# A nanobody at the glutamate and leucine face of a DUF4258 protein

A glutamate sits among leucines, tyrosines and basic side chains on a largely helical face of the target, a DUF4258 domain-containing protein from an unclassified Fibrobacter. The binder is a nanobody (VHH) of 121 residues. All structures and binding effects described here are computed estimates, and only experiment could confirm them.

Target sequence: MEYFTEHAMKRLAQRQIDKRLVLLCQKYGKRVRTNHGRYLLRKEDVPHYELIGASPALKSHVEKQLPICCVFDGEDGCITAFRVNNRINKTRS

Starting nanobody: QVQLVESGGGLVQAGGSLRLSCAASGFISSIDTMHWYRQAPGKEREWVAAINSDGSKTHYADSVKGRFTISRDNAKNTVYLQMNSLKPEDTAVYYCNVMDWGSQDSAGLYWGQGTQVTVSS

Numbering runs sequentially along each chain rather than by an antibody scheme. In the starting model, the nanobody's H35 hydrogen-bonds to that glutamate, target E50. Its W101 lies against target R20, L24, L51, L58 and V62, while its Y37, N97 and W111 gather around target K27. Each round applies script-chosen mutations to the current lead, the best nanobody so far.

## The E50 region and the CDR3 edge

In round 1, when H35→R, A50→V, T58→I and H59→S are introduced into the starting design, predicted binding is greatly weakened. The variant has no reliable pose, so only the old contacts can be read. H35 in CDR1 touches target Y49 and E50, H59 in CDR2 rests on Y49, and the other two positions only graze the target. Arginine complements glutamate in charge but may be too long here, though no mutation is tested alone. The starting design remains the current lead.

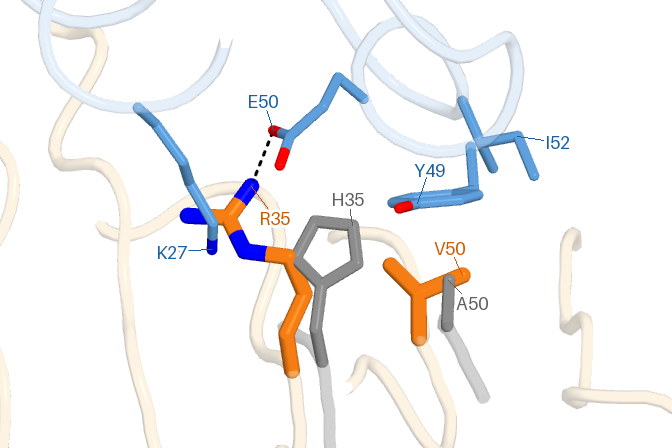
H35→R and A50→V near target K27, Y49, E50 and I52, with old side chains gray, new ones orange and target residues blue. Only one of the repeated predictions is pictured each time, with dashes for its possible hydrogen bonds; a bond that most other predictions lack is treated as absent in the text.

With I31→D, T33→I, Q104→P and L109→P in round 2, the modelled complex seems more tightly bound. In CDR1, D31 is as peripheral as the isoleucine it replaces, while I33 trades a hydrogen bond to the backbone of target E50 for packing against E50 and I52. In CDR3, P104 gives up contact with target D18 and a backbone bond to K19, and P109 shifts from target Q26 and K27 toward Y3, keeping L23. W101 also gains target L21 and a bond to the E50 backbone. Added nonpolar contact and a stiffer loop are plausible causes, but the credit is shared. All four mutations are carried forward in a new lead.

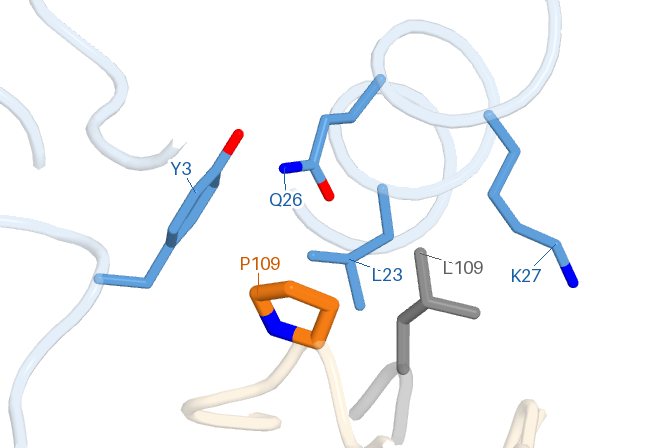
L109→P beside target Y3, L23, Q26 and K27.

Round 3 combines D32→N, I33→N, D105→L and P109→D, and the model points to impaired binding. Position 32 makes no lasting contact either way. N33 bonds to the target E50 backbone in place of packing on that residue, and L105 loses the backbone bond to target K19. D109 forms a salt bridge with target K27 but leaves Y3 and L23, and the nanobody's Y37 loses its own bond to K27. The new polar contacts apparently fail to repay these losses, and the lead is unchanged.

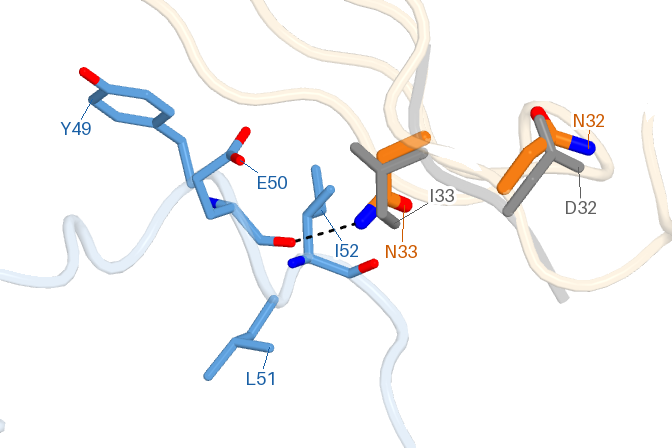
I33→N and D32→N near target Y49, E50, L51 and I52.

## The Y49 side and the rim near L23

When round 4 brings H35→P, H59→N, S106→I and P109→M into the current lead, predicted binding falls sharply, and no trustworthy pose emerges. Proline cannot supply the H35 hydrogen bond to target E50 and may distort the strand that carries it. The other mutations alter the H59 contacts with target H48 and Y49, the P109 contacts with Y3 and L23, and a marginal CDR3 serine. The cause cannot be singled out, and the set is dropped.

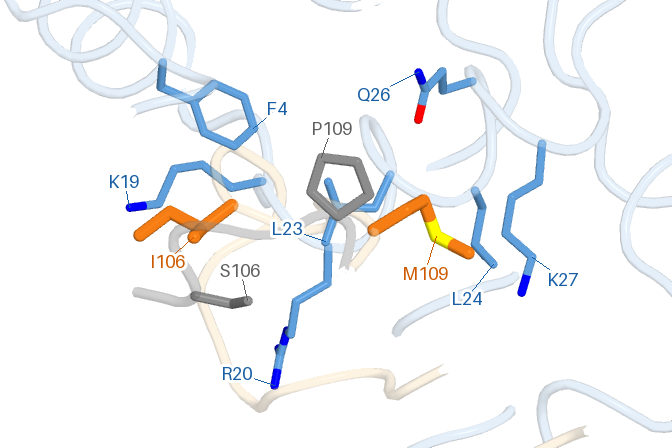
P109→M and S106→I, overlaid on the earlier design's pose, near target F4, K19, L23 and K27.

With H59→Y alone in round 5, the computed complex seems far more loosely bound. Histidine hydrogen-bonds to target H48 and packs against both H48 and Y49. Tyrosine still touches H48 and reaches I52, but loses the bond and the Y49 contact. The longer ring may simply fit this spot less well, so H59 stays.

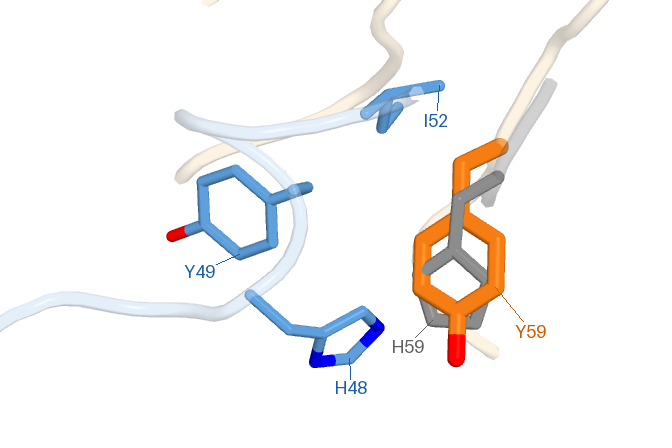
H59→Y among target H48, Y49 and I52.

For G108→R in round 6, the model reports improved binding. The glycine, in CDR3, skims target Y3, F4 and L23, and the arginine merely brushes M1 and L23. Nearby, P104 gains contact with target R20 and A107 with K19, although H59 lets go of target H48. Arginine's own contacts do not explain the gain; replacing a flexible glycine may help settle the loop. This variant becomes the current lead.

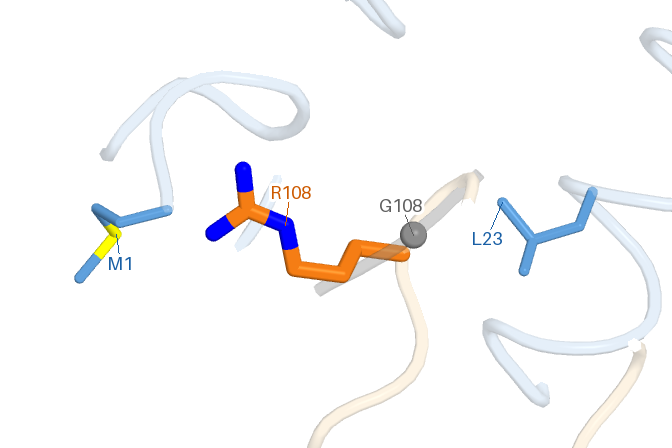
G108→R near target M1 and L23.

## Around I52 and the leucine patch

When I33→N, M99→L, D105→P and P109→L enter together in round 7, binding is predicted to be much weaker. N33 replaces packing on target E50, L51 and I52 with bonds to the target backbone. L99 keeps methionine's contacts with target L23 and L24, and L109 moves to Q26 and K27. P105, lacking an amide hydrogen, loses the backbone bond to target K19. The H35 bond to target E50 and the W101 backbone bond to R20 also disappear, suggesting a disturbance that spreads across the interface. None of these mutations is kept.

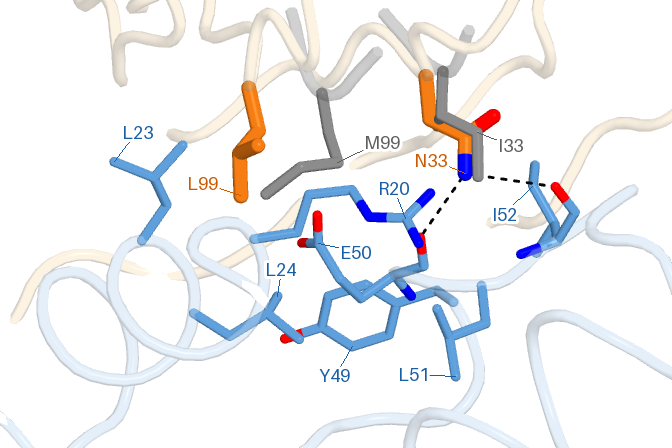
I33→N and M99→L near target L23, L24, E50, L51 and I52.

With I33→D in round 8, the complex is expected to be much more loosely bound, and the model cannot place the nanobody with confidence. Isoleucine lies against target E50, L51 and I52. A carboxylate there would probably be partly buried beside nonpolar groups and repelled by E50. The lead retains I33.

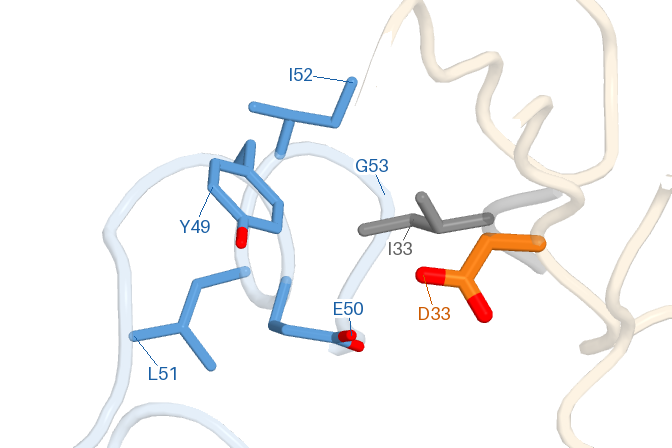
I33→D beside target Y49, E50, L51 and I52.

Round 9 tests T58→N, for which computed binding is essentially unaltered. Both side chains make only glancing contact with target I52, so this CDR2 position seems to tolerate an exchange of small polar residues. I33 loses its contacts with target E50 and L51 at no evident cost, a caution against overreading any one contact. The lead keeps its threonine.

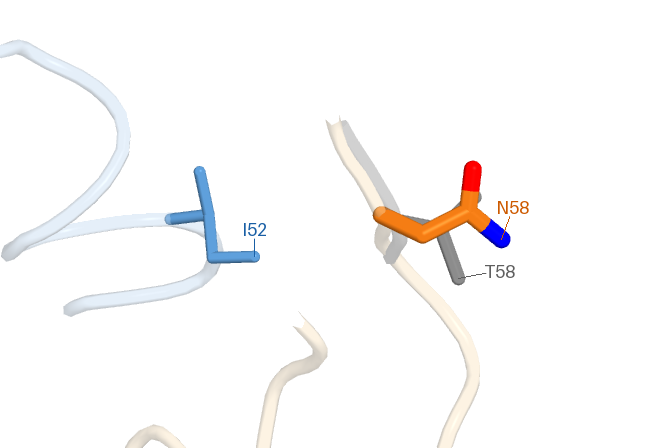
T58→N near target I52.

When W101→Y is introduced in round 10, predicted binding is severely weakened, leaving no dependable pose. This CDR3 tryptophan spans target R20, L21, L24, L51, L58 and V62, and hydrogen-bonds to R20 and the E50 backbone. Tyrosine is also aromatic, but it probably covers too little of the patch and brings a hydroxyl into nonpolar surroundings. W101 is retained.

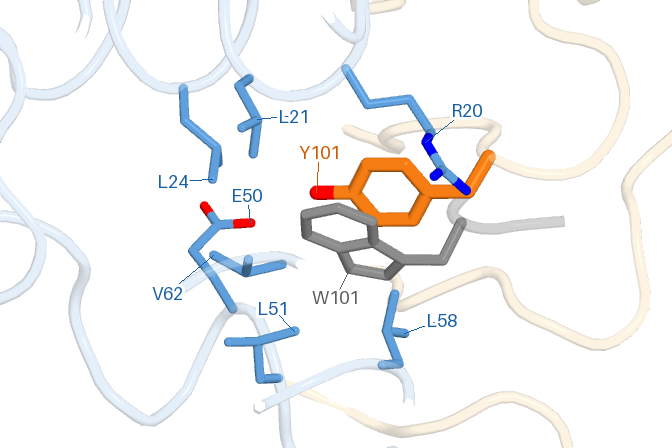
W101→Y, overlaid on the earlier design's pose, among target R20, L21, L24, E50, L51, L58 and V62.

With A50→W, N97→E, D105→I and R108→T in round 11, the modelled complex seems far less tightly bound, and its arrangement is uncertain. Tryptophan may crowd the space where the nanobody's A50 just reaches target Y49 and I52. The set also changes N97, which bonds to target K27, and D105, whose backbone bonds to K19, and it removes the arginine gained in round 6. Any of these could contribute, and the lead stands.

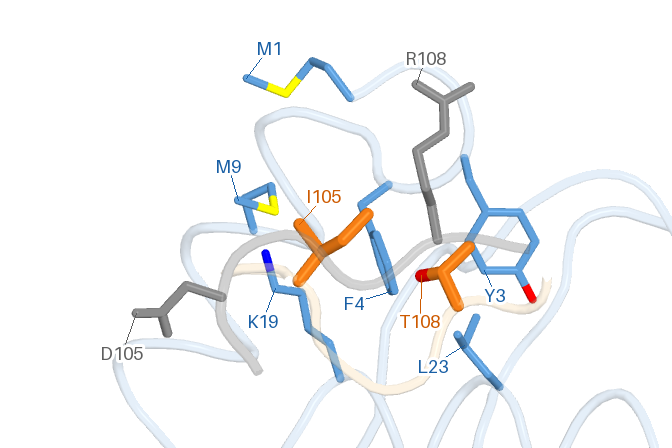
D105→I and R108→T, overlaid on the earlier design's pose, near target M1, Y3, K19 and L23.

For I33→F in round 12, the prediction is heavily impaired binding, without a credible pose. Phenylalanine is nonpolar like isoleucine, but its rigid ring may be too large for the space beside target E50, L51 and I52. Together with the aspartate result, this suggests that both size and polarity matter here. I33 stays.

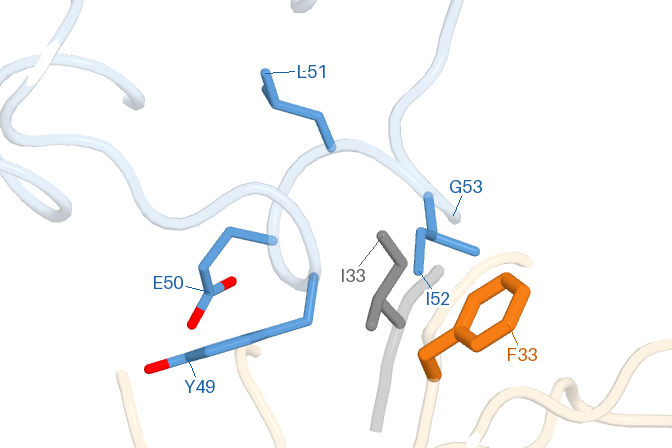
I33→F beside target Y49, E50, L51 and I52.

## K27 and the flanking loops

When H35→R, N52→V, G102→Q and P109→Y are combined in round 13, predicted binding drops steeply and the pose is unresolved. In the lead, H35 bonds to target E50, N52 rests on target I52, G102 lies close to target R20, and P109 covers Y3 and L23. Arginine, glutamine and tyrosine all demand more room, so crowding is plausible but unproven. The variant is set aside.

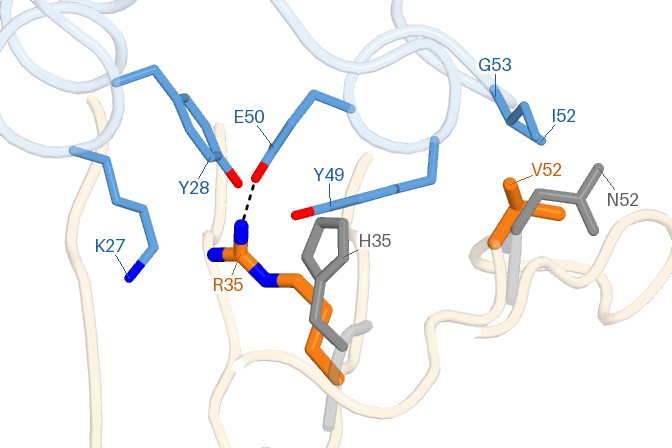
H35→R and N52→V near target K27, Y28, Y49, E50 and I52.

With N97→Y in round 14, the computed complex seems more loosely bound. Asparagine, at the base of CDR3, hydrogen-bonds to target K27. Tyrosine packs against that lysine instead, while framework residues Y37 and W111 lose their packing on it. The ring appears to disrupt an existing cradle for the lysine, and the lead keeps N97.

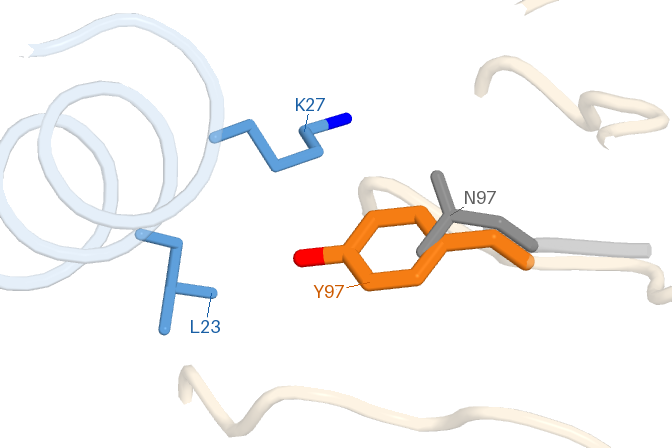
N97→Y beside target L23 and K27.

Round 15 joins N52→K, T58→S, H59→W and D105→N, and the model indicates greatly impaired binding with no settled pose. The changes at 58 and 105 are conservative, whereas lysine and tryptophan enlarge the CDR2 residues lying on target I52 and Y49. Poor fit at 59 would agree with the tyrosine result, though it is not isolated here. The lead is unchanged.

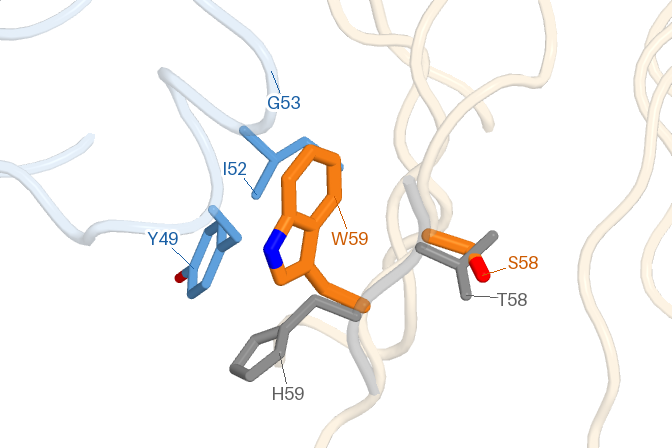
H59→W and T58→S, overlaid on the earlier design's pose, near target Y49, I52 and G53.

When N52→Y, H59→L, A107→W and P109→M are introduced in round 16, binding is predicted to be far weaker, and no convincing complex forms in the model. Large rings replace small residues that touch target I52, K19 and R20, while the residues lying on target Y49, Y3 and L23 change too. Overpacking is one possible explanation. These mutations are not adopted.

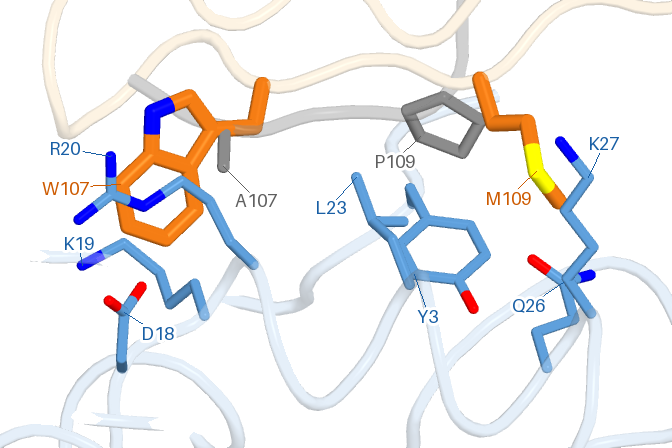
A107→W and P109→M near target Y3, K19, R20, L23 and K27.

## The interface as a whole

The best design overall is the round 6 nanobody, carrying I31→D, T33→I, Q104→P, G108→R and L109→P. Its interface is modelled with confidence, and it is predicted to bind better than the starting design.

Final nanobody: QVQLVESGGGLVQAGGSLRLSCAASGFISSDDIMHWYRQAPGKEREWVAAINSDGSKTHYADSVKGRFTISRDNAKNTVYLQMNSLKPEDTAVYYCNVMDWGSPDSARPYWGQGTQVTVSS

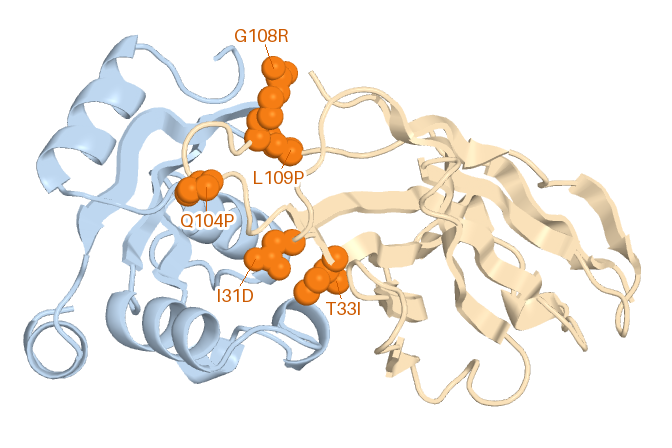
The whole final complex, with the target pale blue, the nanobody pale orange and the side chains that differ from the start as orange spheres.

The predictions favor tryptophan at nanobody position 101, covering the target's leucine-rich patch, and a medium-sized aliphatic residue, isoleucine, at 33 beside target E50, L51 and I52. They prefer histidine to tyrosine at 59 against target Y49, and asparagine to tyrosine at 97, where it holds target K27 together with Y37 and W111. H35 at target E50 also looks worth preserving, although it is only ever changed alongside other residues.

Along CDR3, the models favor arginine over glycine at 108. Prolines at 104 and 109 and the backbone bond from 105 to target K19 belong to the best design, but their separate contributions are untested. The predictions argue against aspartate or phenylalanine at 33, tyrosine in place of W101, and added bulk at 59 or 97. On this surface, a new hydrogen bond or salt bridge is no assurance of better predicted binding when it comes at the expense of existing packing.